Biochemist: The target is an acetyltransferase from Chitinophagaceae, possibly one domain of it: MMIVPAIPADYKEITDVWQASVKATHHFLPADFTAQWRDQVETVFLPMVQLYCAKDEAGNIVGFVGVAEQKIEMLFLDPDSRGKGIGKQLTEFAIQTLQANAVDVNEQNEQAVGFYLKMGFKQVGRSEKDAQGNDYPILHLSL

The starting binder is a nanobody, numbered sequentially along its chain: DVQLQASGGGSVQAGGSLRLSCVASQNTKVLLYAGWYRQVPGSQRERVALIMGSSITYAGSVEGRFTISRDNAKNSIYLQMNNLKPEDSAVYYCRAGPFREYWGQGTQVTVSS

Computed backbone of the complex, before any changes:
Amino acid sequence: MMIVPAIPADYKEITDVWQASVKATHHFLPADFTAQWRDQVETVFLPMVQLYCAKDEAGNIVGFVGVAEQKIEMLFLDPDSRGKGIGKQLTEFAIQTLQANAVDVNEQNEQAVGFYLKMGFKQVGRSEKDAQGNDYPILHLSL
Amino acid sequence: DVQLQASGGGSVQAGGSLRLSCVASQNTKVLLYAGWYRQVPGSQRERVALIMGSSITYAGSVEGRFTISRDNAKNSIYLQMNNLKPEDSAVYYCRAGPFREYWGQGTQVTVSS
């Protein structure tokens, strides 16, 4: 498994990983959420972060991390690659190489919250609504 | 660091038109997520128009009268405001970026009857 910078040719595959991951982990969202946002993820959000992907030995993208302004804005894994330490490796890369020191996480995503706390992040705030104003509380975590 | 410079405000009579401009200080992709907001004293800023890649949305109160556009070569976004009404009077702000928010300093629009 190697962590490499993403190039625009990778964006479609990265977005496929994003879609699969969200479908598997965010059941509290509307059923068509990923279909609605897929184009914006691929064409707007991915170009705006420092974007790195984890590739397996066959060259498939199995996860990715995006950092902007020292904050982890995106961290998603292919569902079939979970439990293999890939999330930890991507997070450590973001901290050590990309200088990330913060992340926001849905309070309802208890597994992600536990993961970041284990990685050494601490809760430093809470918003009752997400960045788009929906009633999905966000925990603000920092190293 | 990105700076946004908004301009084009002024005074017009109801039914008139104005065109607002917002120029980013650097050649950057932040204008892929960009829009116009407005604020009257004592109220929160409200979103008027937003471009998100190829997707454009408008507040219901301005739909059909206002048009947002982006010119990547000029590193700019615009707001064409037609058939202006007194309730459109506000300070208009441009914004860019989905993650870090970049804001212009605002430009006053005043519509008289």

Where do they meet?

Structural biologist: At the target's helix bearing W37, Q40, V44 and F45, the following loop with P47, M48 and V49, and nearby E69 and E73. All three of the binder's CDR loops take part. The structures and binding effects, however believable, are computed rather than measured.

Biochemist: Each design is compared with the incumbent, the best so far. In CDR3, R100 forms a salt bridge with target E69. Is R100P predicted to improve binding?

Structural biologist: No, it is a large regression, with no reliable pose. Proline removes the positive charge and constrains the backbone, and either could matter.

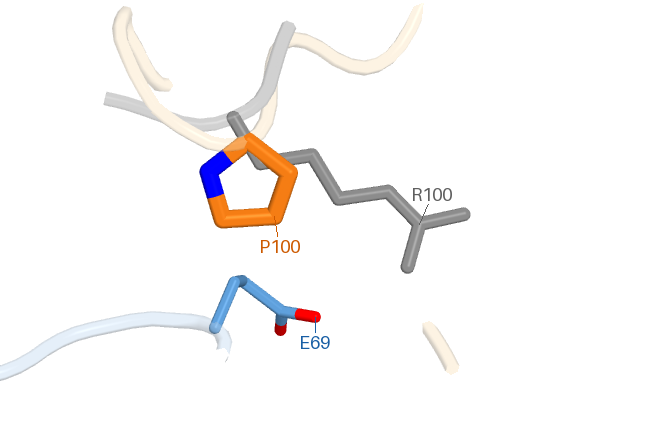
R100P laid onto the starting pose near E69, with the old side chain gray, the new one orange and target residues blue. In every panel, a dashed line is a polar contact in that particular model; the text goes by what most predictions agree on, which may be fewer bonds.

Biochemist: Binder Y102 only grazes target E69. Is Y102F expected to bind more tightly or more loosely?

Structural biologist: Neither; about as well, so we keep tyrosine. F102 makes no lasting contact, while binder L32 gains target V44 and binder M52 loses target Q40. The hydroxyl seems dispensable.

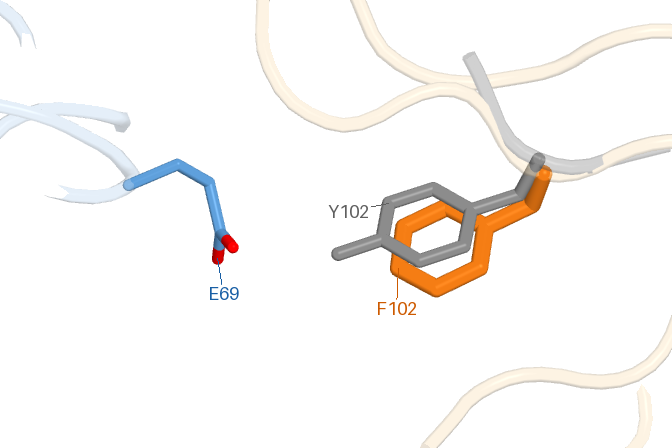
Y102F, with target E69.

Biochemist: P98 in CDR3 rests against target F45 and M48. Does P98I weaken predicted binding?

Structural biologist: Yes, it is weaker. Isoleucine keeps both partners, but binder L32 shifts from target M48 to P47. Proline may hold the loop in a useful shape, though the contacts don't settle that.

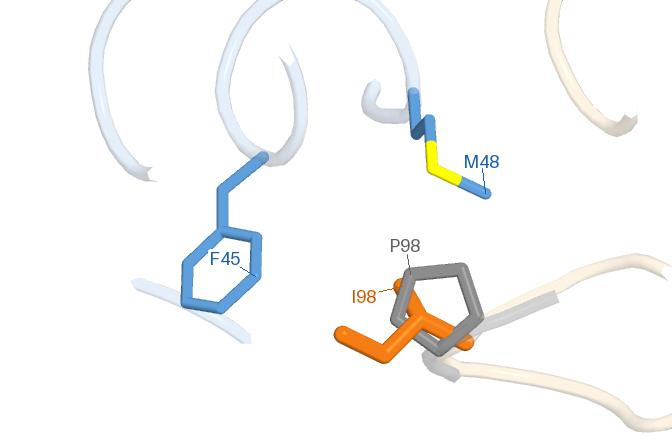
P98I, with target F45 and M48.

Biochemist: Y33 in CDR1 lies against target F45. Is Y33V a predicted improvement?

Structural biologist: No, it is far worse, and the complex cannot be modelled with confidence. Valine is hydrophobic, but probably too short to replace a ring against F45.

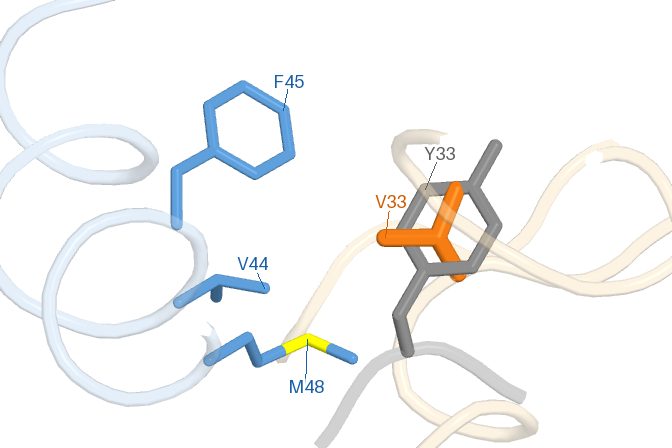
Y33V, with target V44, F45 and M48.

Biochemist: M52 in CDR2 contacts target W37 and Q40. Is M52K modelled as tighter or looser?

Structural biologist: Much looser, with no dependable pose. Lysine has similar length, but likely pays heavily for bringing a charge into a largely nonpolar spot.

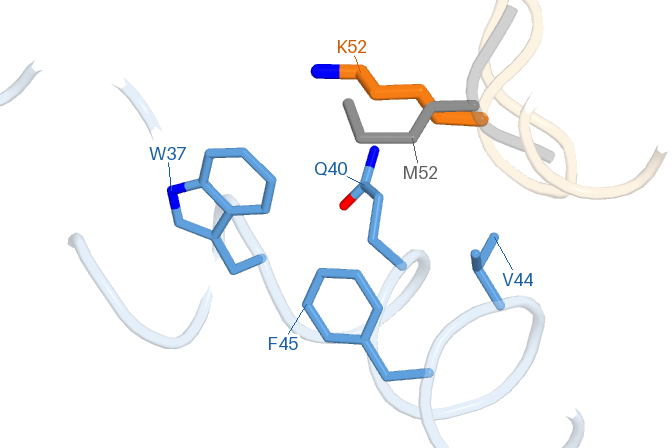
M52K, with target W37, Q40, V44 and F45.

Biochemist: Binder F99 sits among target F45, M48, V49 and E73. Is F99L expected to make a weaker binder?

Structural biologist: Yes, far weaker, and its placement is uncertain. Hydrophobicity alone seems insufficient; the broad, flat ring probably fills space that leucine cannot.

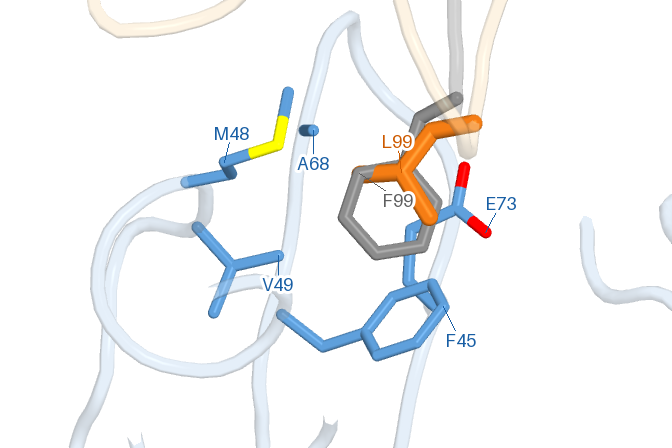
F99L, with target F45, M48, V49, A68 and E73.

Biochemist: Does replacing that same ring through F99E improve predicted binding?

Structural biologist: No, it is another large regression without a trustworthy pose. Besides losing the ring, it would put a negative charge among nonpolar residues and near target E73.

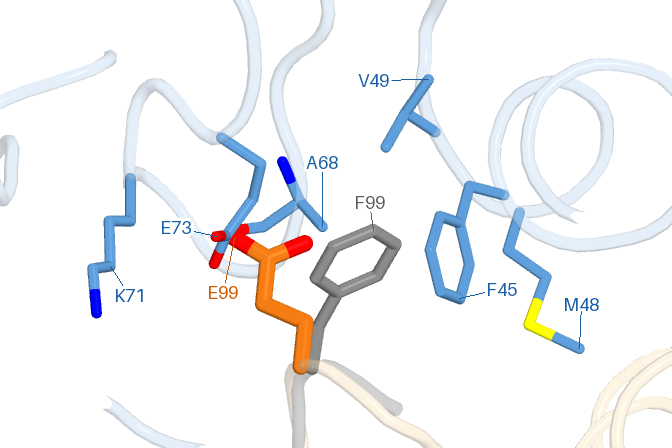
F99E laid onto the starting pose, with target F45, M48, V49, A68, K71 and E73.

Biochemist: G53 in CDR2 just brushes target V44. Tighter or looser for G53D, in the predictions?

Structural biologist: Far looser, and no convincing complex emerges. There may be little room for a side chain, especially a charged one, or the loop may need glycine's backbone freedom.

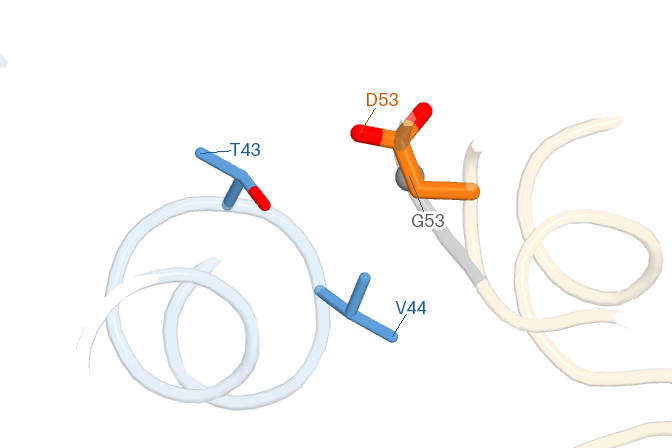
G53D, with target T43 and V44.

Biochemist: Back to binder Y33, against target F45. Does Y33H weaken predicted binding?

Structural biologist: Yes, greatly, leaving the pose unresolved. Histidine is aromatic but smaller and more polar. Taken with valine, that suggests the position needs tyrosine's large ring.

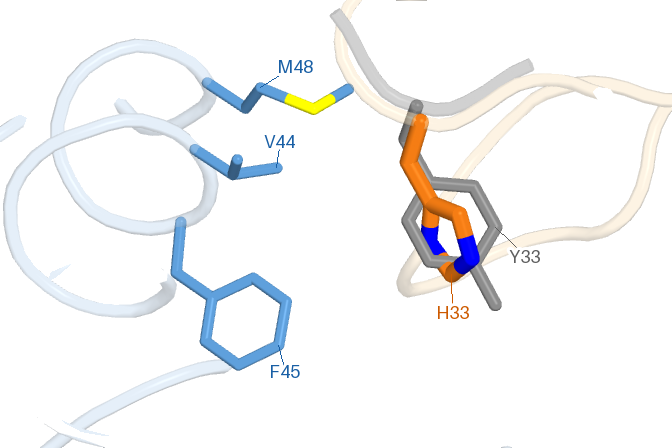
Y33H, with target V44, F45 and M48.

Biochemist: And binder M52, beside target W37 and Q40: is M52Y a computed improvement?

Structural biologist: No, a large regression, again with no reliable placement. A bulky, rigid ring may not fit, so this spot appears sensitive to shape as well as charge.

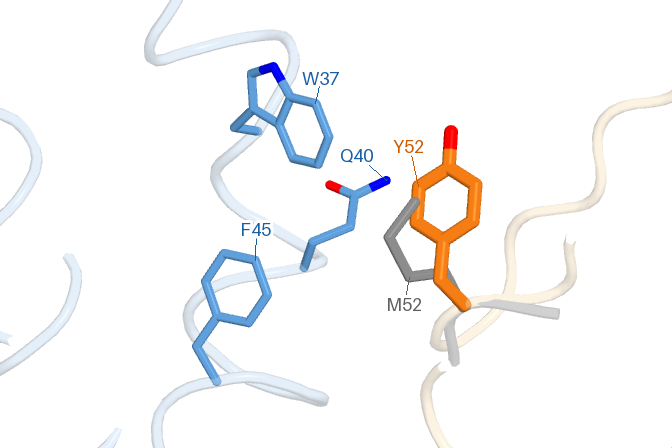
M52Y, with target W37, Q40 and F45.

Biochemist: Returning to binder G53 and its faint contact with target V44, should G53S bind more tightly or more loosely?

Structural biologist: More loosely, the prediction says, though less drastically than aspartate. Serine only skims target T43 and V44. Binder L32 and F99 lose target M48, while binder V30 gains it. Even a small side chain seems to disturb the fit.

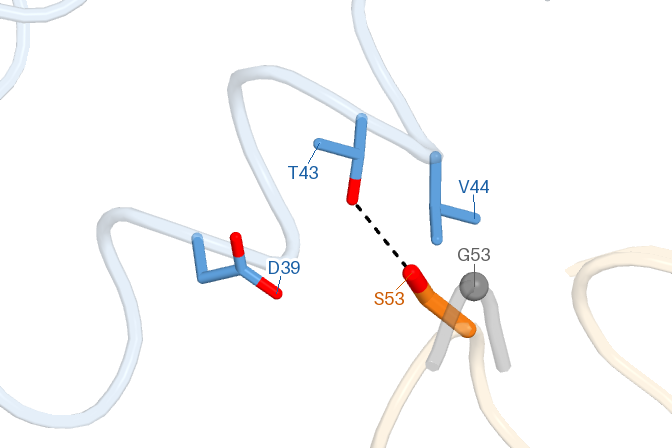
G53S, with target D39, T43 and V44.

Biochemist: K29 in CDR1 makes marginal contact with target P47 and M48. Is K29I predicted to be weaker?

Structural biologist: No, stronger, and it becomes the incumbent. Isoleucine packs against both residues. A branched hydrocarbon probably suits this nonpolar loop better than a flexible, charged lysine.

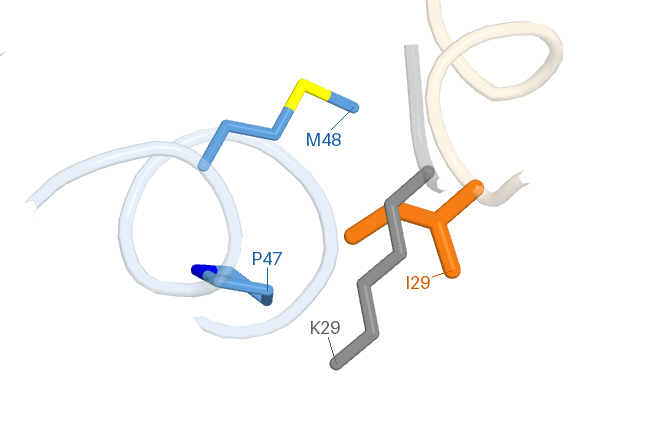
K29I, with target P47 and M48.

Biochemist: S55 in CDR2 hardly reaches target Q40. Does adding S55I improve predicted binding?

Structural biologist: No, it is neither better nor worse, so serine stays. I55 meets Q40, and binder S54 gains a hydrogen bond to it. Those added contacts don't explain the unchanged outcome.

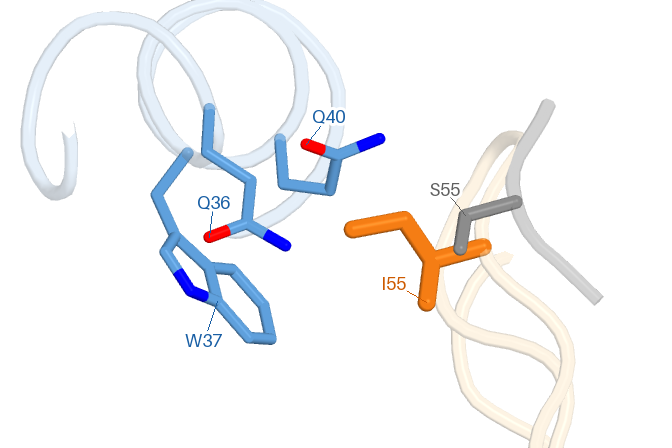
S55I, with target Q36, W37 and Q40.

Biochemist: In the incumbent, binder R100 lies against target E69, without the earlier salt bridge. Is R100K modelled as tighter or looser?

Structural biologist: Tighter, so it joins K29I in the incumbent. Lysine also rests on E69, and binder Y33 gains target V44. Unlike proline, it preserves a long, positive side chain beside the acid. Its slimmer tip may fit better, but the contacts leave its advantage over arginine unclear.

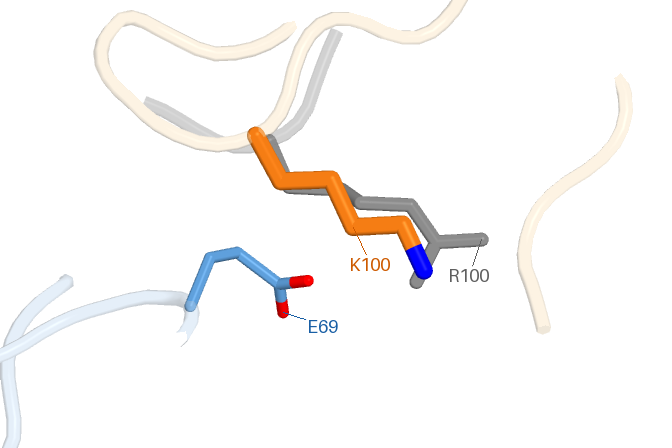
R100K, with target E69.

Biochemist: V30 in CDR1 lightly touches target M48. Does V30N lower predicted affinity?

Structural biologist: Yes, and valine stays. Asparagine actually makes fuller contact with M48, but a polar amide may give up water there without gaining a hydrogen bond in return.

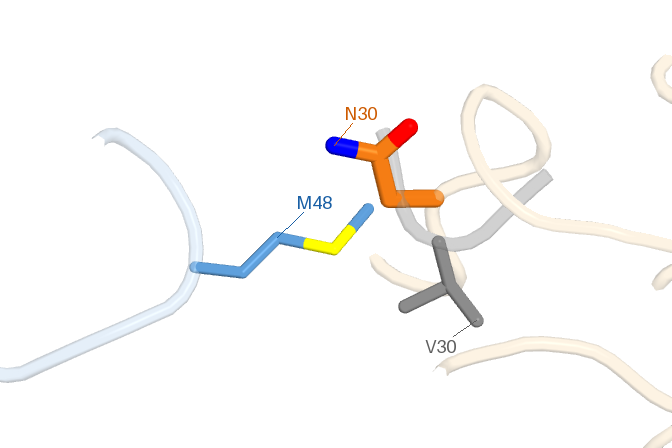
V30N, with target M48.

Biochemist: Binder M52 now packs only against target W37. Is M52I a predicted improvement?

Structural biologist: Yes, and it is carried forward. Isoleucine reaches target W37, Q40, V44 and F45. Binder I29 regains target M48, a contact that had lapsed, while binder Y33 loses target V44 and forms a hydrogen bond to target Q132. A compact, branched hydrophobe seems to fit this helix face without lysine's charge or tyrosine's bulk.

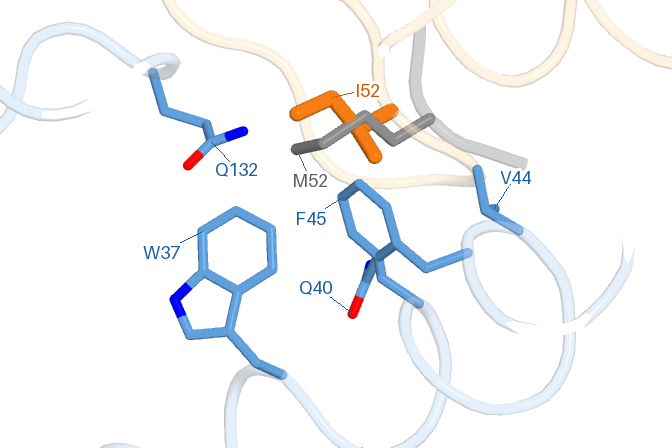
M52I, with target W37, Q40, V44, F45 and Q132.

Biochemist: Which design is best overall?

Structural biologist: K29I+M52I+R100K, predicted to bind far better than the start, with a confidently modelled interface. Its sequence is: DVQLQASGGGSVQAGGSLRLSCVASQNTIVLLYAGWYRQVPGSQRERVALIIGSSITYAGSVEGRFTISRDNAKNSIYLQMNNLKPEDSAVYYCRAGPFKEYWGQGTQVTVSS

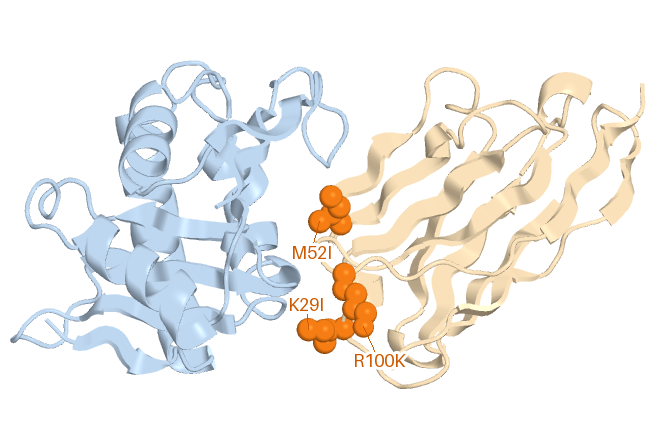
The final complex, with the target pale blue, the binder pale orange and side chains that differ from the start as orange spheres.

Biochemist: So what does this target want from a binder?

Structural biologist: The predictions favor close-fitting nonpolar side chains around target F45 and M48: large rings at binder Y33 and F99, with P98 alongside. They favor isoleucine at binder 29, against target P47 and M48, and at binder 52, against the helix. Around that core, binder K100 lies beside target E69 and binder L32 covers target V44. Target Q132 takes hydrogen bonds from binder Y33 and, through its backbone, from framework R47, although L32 and R47 are untested by replacement.

On the binder, the predictions argue against shrinking either ring, adding charge at 52 or 99, or putting a bulky aromatic at 52. They also disfavor replacing G53 or P98, a polar amide at 30 and proline at 100. Extra contacts alone, as at 30 and 55, need not improve predicted binding; the side chain's shape and chemistry must suit the surface it meets.